Designing a nanobody against a Mesorhizobium RelE/ParE family toxin

The target is a type II toxin-antitoxin system RelE/ParE family toxin from an unclassified Mesorhizobium, possibly one domain of it: MEHEVVFHPQAKVELEELYEHISERASPAIAWSFVAGIRDHCRSLSTFPARGTERTEIKPGLRIVGYRRTVSIAFAVENERVLILGIFYGGRNITPELFEERR

The starting nanobody, numbered sequentially along its chain: QVQLVESGGGLVQAGGSLRLSCAASGRTSTLEAMGWFRQAQGKEREFVATIFWKSGSTYYTNSVKGRFTISRDDATNTVYLQMNSLKPEDTAIYYCAARDIFIVRTGLEPDGFDYWGQGTQVTVSS

Predicted starting complex, target first:
């Protein structure tokens, strides 16, 4: 059975901010394609969610998968859904504090 | 935010034609798709047609294929639904809908669209 993929509100905000960041530094067209690619990668978790690296030391049940070596997608598999908890660009440190309000 | 404004609804006899318009305004640069849904009295809202903004790909529910054509005008961020050979069964409130690239759901169900217009009544008399 496929899992429903859902964005946590903060993950959606992070993706929107990444769009604006790339749009300013490159172009709206490049930003659109890059961000749509991240979103499509998130969608792929619906059929095979046990991907990426488990990072239990950060948050129980947390997994992280990469996109194009520049983006980390943090997610959890809950019941019959995949919750996208965060979208982090660059070499940003992913710490437990980032997830204190994300469930 | 994206605002959607529909126009072009009305009363028409069976076999006639109508053209619906939907103008998008606001944060439109992130849009991925726009389309039309309809809701007949006592029924659930159903998919009619959609057009994907980048690819230009179009999709139709089976009952309108060959009769309805969705098109767009990129310069004005407007989508049109040309409805030909109208039948009484096409009577409904028609809603414009849009989604942006931040929507993770892939389907053409109503919950896959973020933004909705107010609806415009189409009534097809026999």
């Amino acid at each position: 059975m496929e899992h429903e993929v859902v964005f946590h509100p903060q993950a959606k905000v992070e993706l929107e901010e990444l769009y604006e960041h790339i749009s300013e530094r490159a172009s709206p067209a490049i930003a659109w394609s890059f961000v749509a690619g991240i979103r499509d990668h998130c969608r792929s978790l619906s059929t095979f969610p046990a991907r990426g690296t488990e990072r239990t030391e950060i948050k129980p049940g947390l997994r992280i998968v990469g996109y194009r070596r520049t983006v980390s997608i943090a997610f959890a598999v809950e019941n019959e859904r995949v919750l996208i908890l965060g979208i982090f660009y660059g070499g940003r440190n992913i710490t437990p504090e980032l997830f204190e309000e994300r469930r | 935010q994206v605002q959607l404004v529909e126009s072009g609804g009305g009363l028409v006899q069976a076999g006639g034609s109508l053209r619906l318009s939907c103008a998008a305004s606001g944060r439109t640069s992130t849009l991925e798709a726009m389309g039309w849904f309809r809701q007949a009295q006592g029924k659930e809202r159903e998919f009619v047609a959609t057009i994907f903004w980048k690819s230009g790909s179009t999709y139709y529910t089976n009952s309108v294929k060959g009769r309805f054509t969705i098109s767009r005008d990129d310069a004005t961020n407007t989508v049109y639904l040309q409805m030909n050979s109208l039948k009484p069964e096409d009577t409904a409130i028609y809603y414009c809908a849009a989604r942006d690239i931040f929507i993770v759901r892939t389907g053409l169900e109503p919950d896959g669209f973020d933004y909705w217009g107010q609806g415009t009544q189409v009534t097809v008399s026999s």

Every structure and outcome here is a computed prediction, and none comes from a laboratory measurement.

Trial 1. Q: The starting design is the first reference, the running best against which a trial is judged. Its Thr106, in the CDR3 loop, rests against target Arg43. Is any binding penalty predicted from T106R? A: Yes, a large one. The variant has no reliable pose. Placing a positive side chain beside a target arginine is a plausible cause.

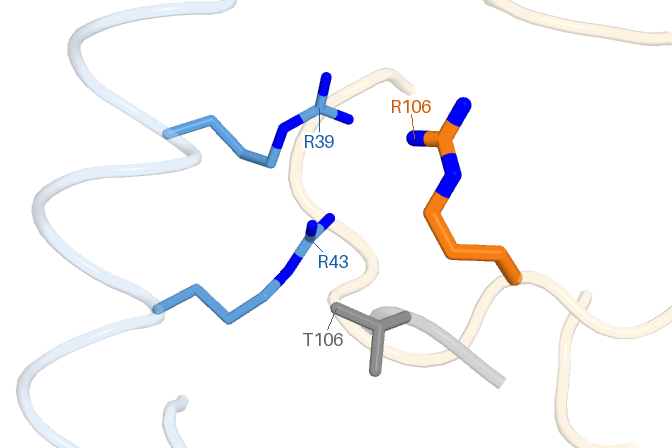
T106R near target Arg39 and Arg43, with the old side chain gray, the new one orange and target residues blue. Each close-up shows one of several predicted models, with close polar atoms joined by dashes; the text follows the consensus of the predictions, so the two can differ.

Trial 2. Q: Binder Glu32, in CDR1, lies against target Trp32 and forms a salt bridge with target Arg39. How would predicted binding shift with E32Y? A: It would likely weaken sharply, and no dependable pose emerges. Tyrosine is bulkier and uncharged, so losing the salt bridge or crowding the site could be responsible.

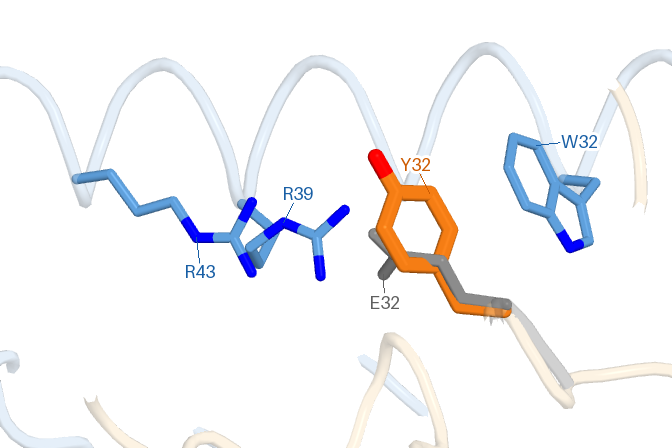
E32Y laid onto the earlier design's pose, with target Trp32, Arg39 and Arg43.

Trial 3. Q: Binder Ser29, in CDR1, only grazes target Tyr19 and Trp32. Is the S29A variant predicted to improve on the reference? A: No, it is roughly equal. Alanine grazes the same residues, suggesting that the serine hydroxyl contributes little in this design.

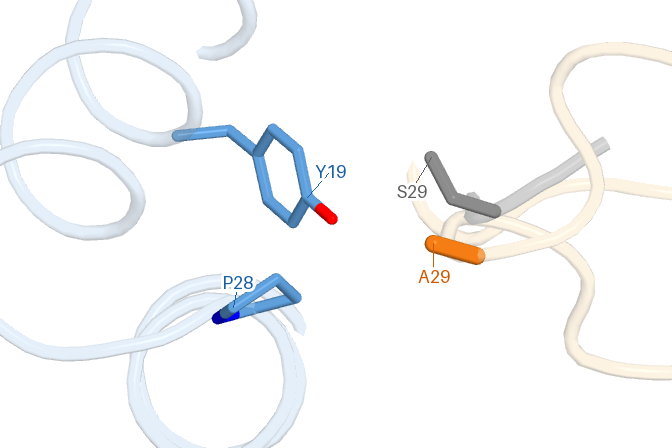
S29A near target Tyr19 and Pro28.

Trial 4. Q: Binder Phe102, in CDR3, sits against the target's helical residues Lys12, Leu15, Glu16, Tyr19 and Val35. Is F102Y expected to enhance or reduce affinity? A: It is expected to do neither. Tyrosine keeps these contacts except the one with target Tyr19. The shared aromatic ring probably does most of the work, and the reference keeps phenylalanine.

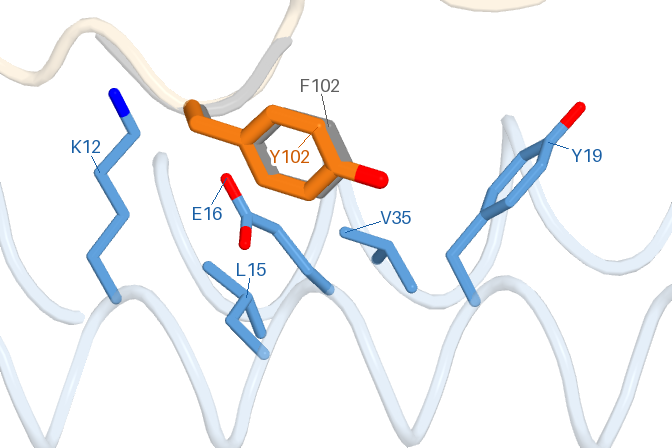
F102Y among target Lys12, Leu15, Glu16, Tyr19 and Val35.

Trial 5. Q: Binder Glu32 pairs with target Arg39, and binder Arg105 with target Glu4. Binder Val104 touches target Val5, Phe7 and Arg43, and binder Thr106 also touches that arginine. Do E32D, V104L, R105K and T106P together help or harm predicted binding? A: They harm it badly, leaving the pose uncertain. Aspartate may be too short for the salt bridge, or proline may distort CDR3, but no swap is isolated.

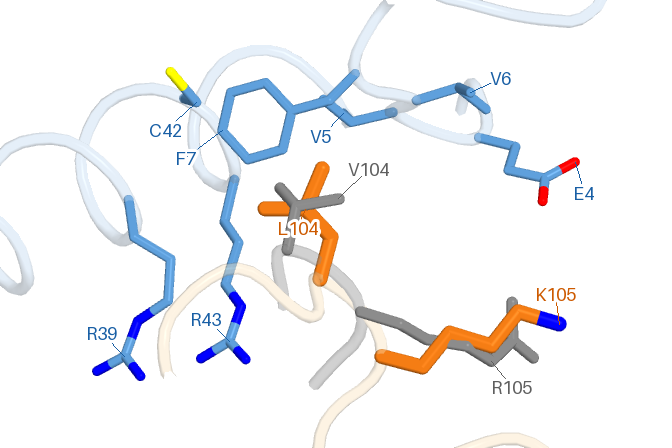
V104L and R105K near target Glu4, Val5, Phe7, Arg39 and Arg43.

Trial 6. Q: Binder Ser29 makes only glancing contact with target Tyr19 and Trp32. Is any binding penalty predicted from S29D? A: None; it is a bonus, and this variant becomes the reference. Asp29 lies against target Tyr19 and hydrogen-bonds to it through both backbone and side chain, while binder Val104 stops packing against target Arg43. A carboxylate is a good partner for a tyrosine hydroxyl and may help anchor CDR1.

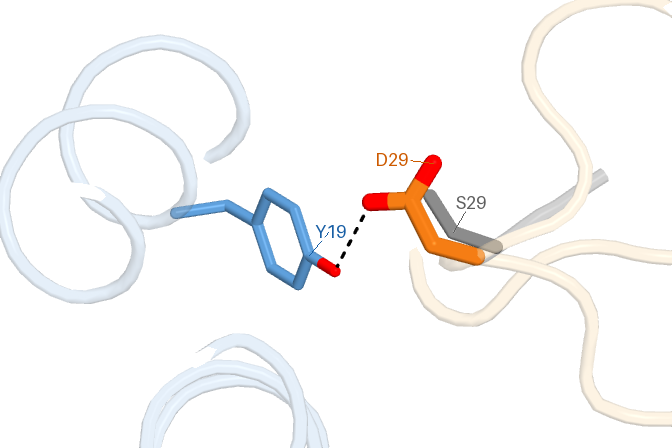
S29D beside target Tyr19.

Trial 7. Q: The backbone of binder Ile103 hydrogen-bonds to target Arg39 and Arg43. Binder Val104 covers target Val5, Val6 and Phe7 on a strand, and binder Thr106 touches target Arg43. How would predicted binding shift with I103L, V104Q and T106N? A: It would likely weaken. Leu103 loses the bond to target Arg39, Gln104 retains only Phe7 of the strand contacts, and Asn106 still touches target Arg43. Binder Ile101 also leaves target Ala36. Polar glutamine may suit the nonpolar strand patch poorly, though the swaps cannot be separated.

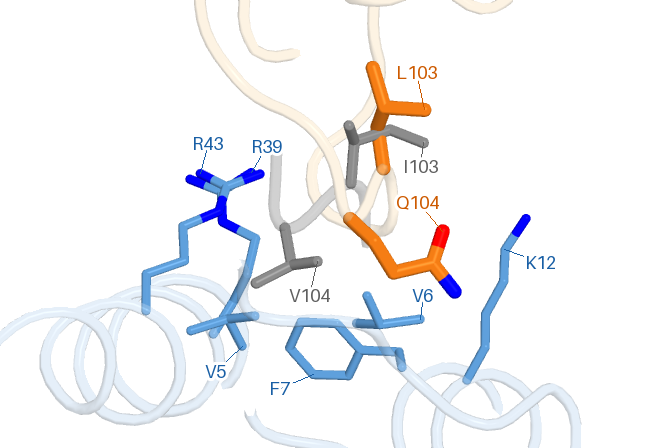
V104Q and I103L near target Val5, Val6, Phe7, Arg39 and Arg43.

Trial 8. Q: Binder Phe102 occupies the patch around target Leu15 and Val35, binder Ile103 bonds to target Arg39 and Arg43, and binder Thr106 touches the latter. Is the variant with F102V, I103L and T106V predicted to improve on the reference? A: No, it is a long step backward, with no trustworthy pose. Valine probably cannot fill the ring's space, although the other swaps may contribute.

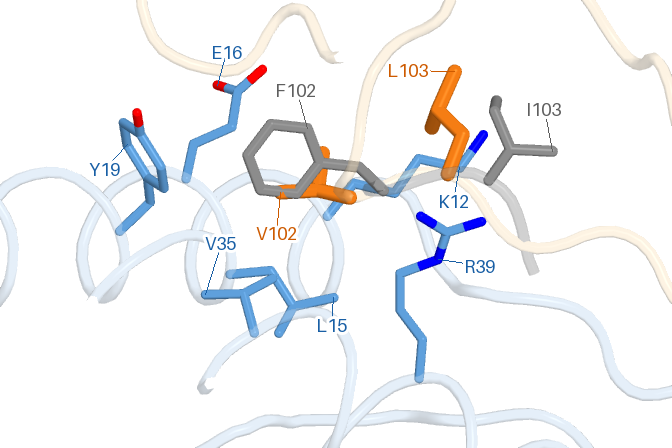
F102V and I103L near target Leu15, Tyr19, Val35 and Arg39.

Trial 9. Q: Binder Arg27 pairs with target Glu20, and binder Ile101 touches target Tyr19, Trp32, Val35 and Ala36. Binder Thr106 meets target Arg43, while binder Asp114 brushes target Lys12. Are R27H, I101L, T106R and D114E together expected to enhance or reduce affinity? A: They are expected to reduce it. His27 loses the salt bridge, Leu101 keeps its contacts, and Glu114 gains a salt bridge with target Lys12. Arg106 bonds to the backbone of target Arg43 but brings like charges together, and binder Leu31 loses its backbone bond to target Trp32. The losses and repulsion may outweigh the gains.

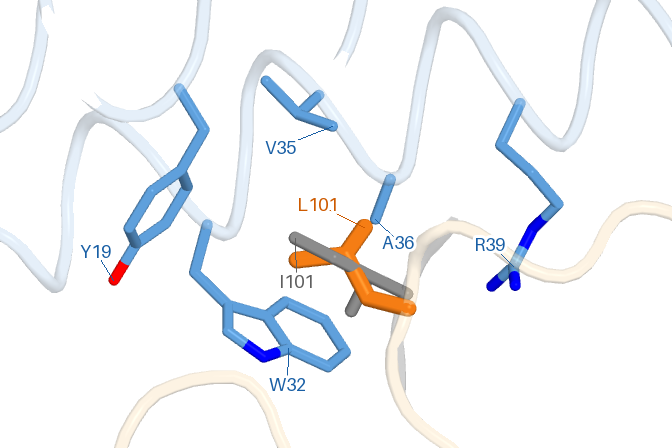
I101L among target Tyr19, Trp32, Val35, Ala36 and Arg39.

Trial 10. Q: Binder Ile101 touches target Tyr19, Trp32, Val35 and Ala36, binder Val104 covers the strand patch, and binder Arg105 pairs with target Glu4. Do I101V, V104L and R105K together help or harm predicted binding? A: They help, and all three enter the reference. Val101 gives up target Tyr19, Leu104 additionally reaches target Arg39, and Lys105 preserves the salt bridge. Binder Thr30 gains a backbone bond to target Trp32. The nonpolar side chains may fit better, but the credit belongs to the set. In hindsight, E32D or T106P looks the likelier trouble in trial 5.

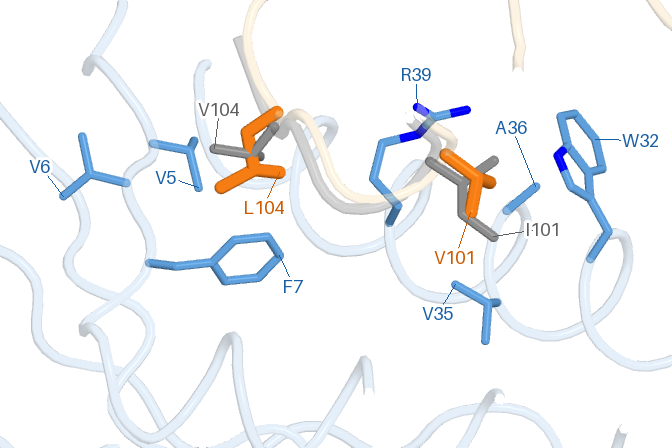
V104L and I101V near target Val5, Phe7, Trp32, Val35 and Arg39.

Trial 11. Q: Binder Asp100 skims target Arg39, binder Phe102 touches target Leu15, Glu16, Tyr19 and Val35, and binder Leu104 covers the strand patch. Is any binding penalty predicted from D100Y, F102E and L104M? A: Yes, a heavy one, and the pose becomes unreliable. Glutamate at 102 is a reasonable suspect, since it would put a negative charge in a largely nonpolar site beside target Glu16, but it is not tested alone.

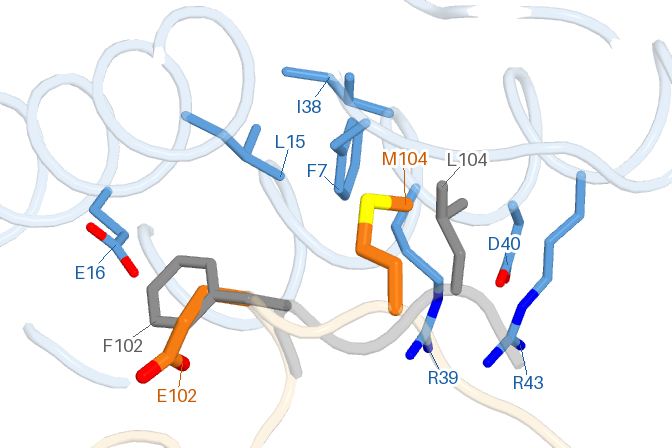
L104M and F102E laid onto the earlier design's pose, near target Phe7, Leu15, Glu16 and Arg39.

Trial 12. Q: Binder Asp29 and Thr30 contact target Tyr19, with Thr30 also bonding to target Trp32. Binder Arg99 lies near the like-charged target Arg43, and binder Leu104 covers the strand patch. How would predicted binding shift with D29S, T30S, R99E and L104V? A: It would likely weaken greatly, with no convincing pose. Two swaps undo changes carried forward earlier. R99E might relieve repulsion, yet it could also disturb the loop's shape, so the cause remains open.

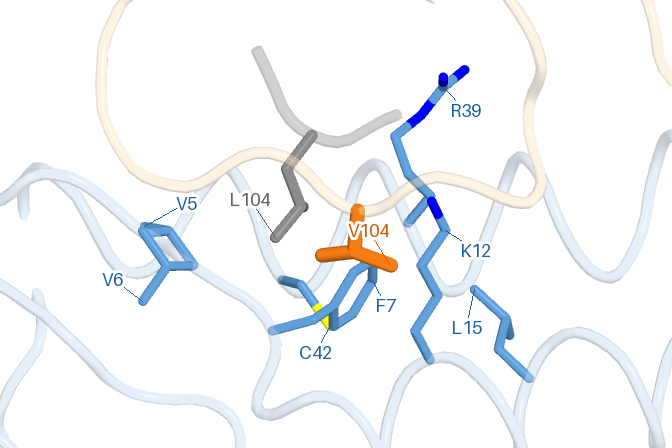
L104V laid onto the earlier design's pose, near target Val5, Val6, Phe7 and Arg39.

Trial 13. Q: Binder Thr30 leans on target Tyr19 and bonds through its backbone to target Trp32. Is the T30I variant predicted to improve on the reference? A: No, it is roughly equal and is not kept. Ile30 still touches target Tyr19 but loses the backbone bond, while binder Asp114 gains a salt bridge with target Lys12. Either branched side chain seems able to sit against the tyrosine ring.

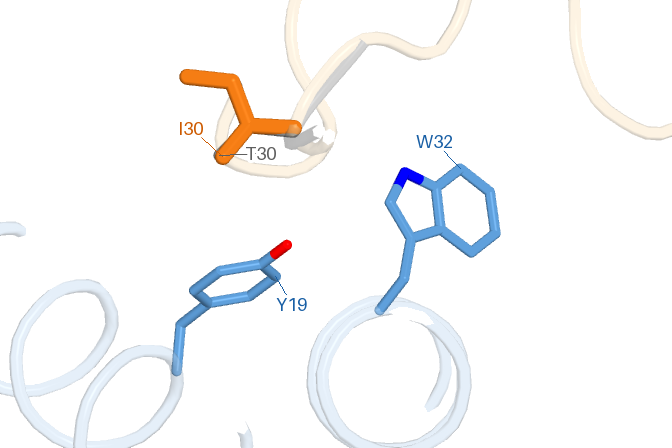
T30I beside target Tyr19 and Trp32.

Trial 14. Q: Binder Lys54, in CDR2, lies against target Trp32. Is K54R expected to enhance or reduce affinity? A: It is expected to do neither, so the reference stands. Arginine keeps the contact, and binder Arg99 now also lies near the like-charged target Arg39. Both long, positive side chains can lie along an aromatic ring, which may make them interchangeable here.

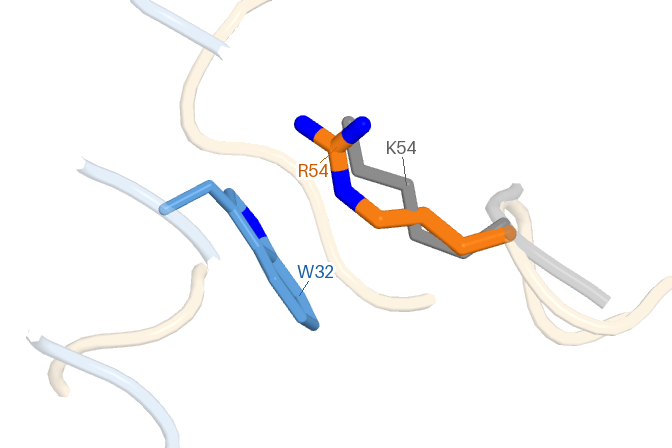
K54R beside target Trp32.

Trial 15. Q: Binder Thr30 touches target Tyr19 and Trp32, binder Trp53 has no lasting target contact, and binder Lys54 meets target Trp32. Binder Ile103 bonds through its backbone to target Arg39 and Arg43. Do T30I, W53L, K54R and I103Q together help or harm predicted binding? A: They help, and all four enter the reference. Each position keeps the contacts it had, so these do not explain the gain. Because T30I and K54R are neutral alone, the benefit presumably involves W53L, I103Q or the combination.

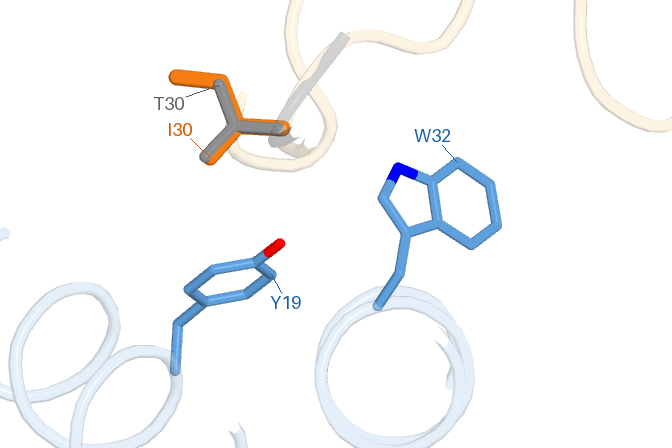
T30I with target Tyr19 and Trp32.

Trial 16. Q: Binder Asp29 and Ile30 contact target Tyr19, while binder Ile30, Arg54 and Val101 contact target Trp32. Is any binding penalty predicted from D29S, I30S, R54G and V101I? A: Yes, a clear one. Ser29 keeps the hydrogen bonds to target Tyr19, so these do not require aspartate, and Ile101 trades target Ala36 for Tyr19. Ser30 loses its backbone bond to target Trp32, and Gly54 loses steady contact with the target. A looser hold on the tryptophan may explain the decline.

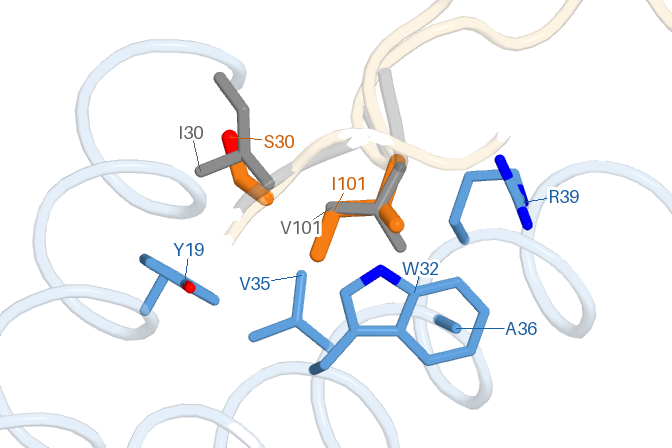
V101I and I30S near target Tyr19, Trp32, Val35 and Ala36.

Trial 17. Q: Binder Thr106 rests against target Arg43. How would predicted binding shift with T106D? A: It would probably not shift, and threonine stays. Asp106 keeps the contact and adds a salt bridge with that arginine. The cost of drawing charged groups away from water may cancel the attraction.

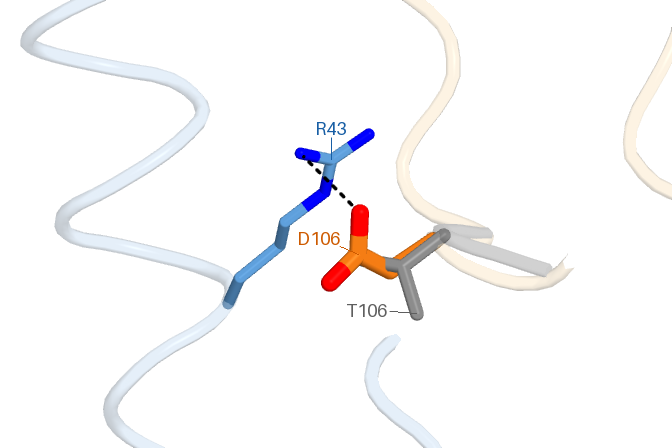
T106D beside target Arg43.

Trial 18. Q: The backbone of binder Leu31 bonds to target Trp32, binder Asp100 skims target Arg39, and binder Phe102 touches target Leu15, Glu16, Tyr19 and Val35. Is the variant with L31P, D100N and F102V predicted to improve on the reference? A: No, it falls far behind. Pro31, which lacks a backbone NH, loses the bond, Asn100 remains marginal, and Val102 reaches only target Lys12 and Leu15. Binder Asp29 loses its backbone bond to target Tyr19, and binder Val101 leaves target Val35. Both loops appear to loosen, with no single swap isolated.

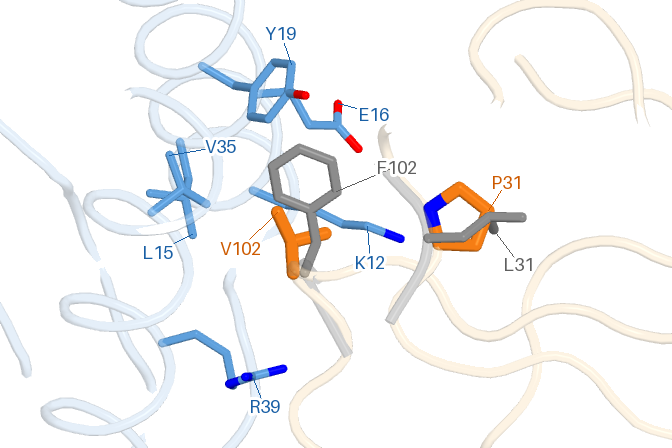
F102V and L31P near target Lys12, Leu15, Tyr19 and Val35.

Trial 19. Q: Binder Asp29 bonds to target Tyr19, and binder Leu31 to target Trp32. Binder Asp100 skims target Arg39, and binder Phe102 fills the patch around target Leu15 and Val35. Are D29E, L31F, D100H and F102Q together expected to enhance or reduce affinity? A: They are expected to reduce it greatly, and no credible pose results. Every variant lacking an aromatic ring at 102 fares far worse, which implicates F102Q, though each carries other swaps too.

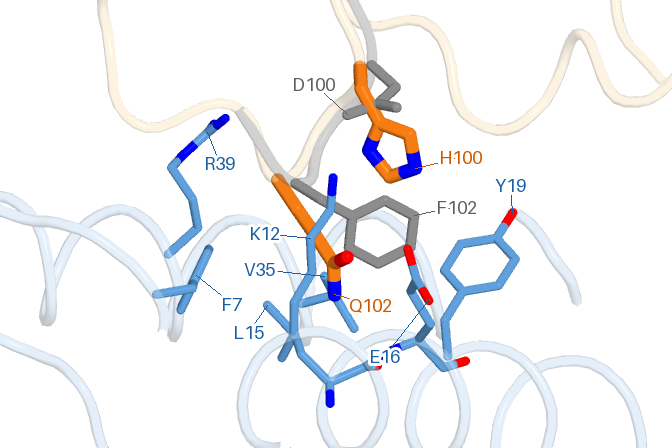
F102Q and D100H laid onto the earlier design's pose, near target Leu15, Glu16, Tyr19, Val35 and Arg39.

The best design overall comes from trial 15 and carries S29D, T30I, W53L, K54R, I101V, I103Q, V104L and R105K. It has a confidently modelled interface and is predicted to bind far better than the start.

Its sequence is: QVQLVESGGGLVQAGGSLRLSCAASGRTDILEAMGWFRQAQGKEREFVATIFLRSGSTYYTNSVKGRFTISRDDATNTVYLQMNSLKPEDTAIYYCAARDVFQLKTGLEPDGFDYWGQGTQVTVSS

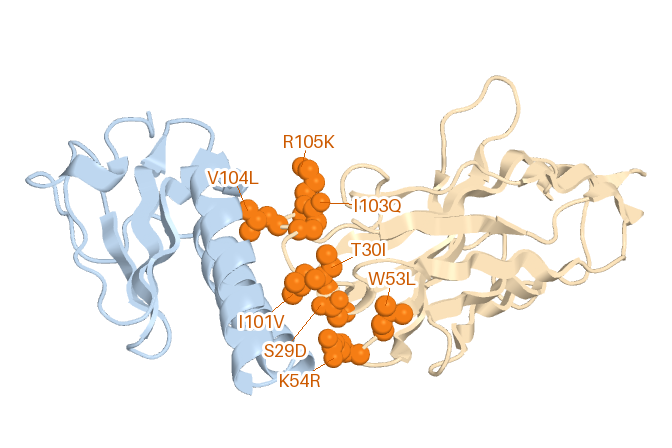
The final complex, with the target pale blue, the binder pale orange and side chains that differ from the start shown as orange spheres.

For this target, the predictions favor a CDR3 that spans the helical surface and the neighboring strand. They favor a small nonpolar residue at binder position 101 against target Trp32, Val35 and Ala36, an aromatic ring at 102 against target Leu15 and Val35, and leucine at 104 over target Val5, Val6 and Phe7. Lysine or arginine at 105 pairs with target Glu4. The backbone of binder positions 101 and 103 to 105 hydrogen-bonds to target Arg39 and Arg43, so loop shape probably matters alongside side-chain chemistry.

In the other loops, the predictions favor aspartate at binder position 29 and threonine or isoleucine at 30 against target Tyr19, with a backbone at 31 free to bond to target Trp32. They also favor a long, positive side chain at 54 beside that tryptophan, and keeping the salt bridges from binder Arg27 to target Glu20 and from binder Glu32 to target Arg39.

The clearest swaps to avoid, each tested alone, are tyrosine at binder position 32 and arginine at 106. Combined swaps also argue, less firmly, against a non-aromatic residue at 102, a polar one at 104, glycine at 54, and proline at 31 or 106. An extra salt bridge does not by itself guarantee better predicted binding.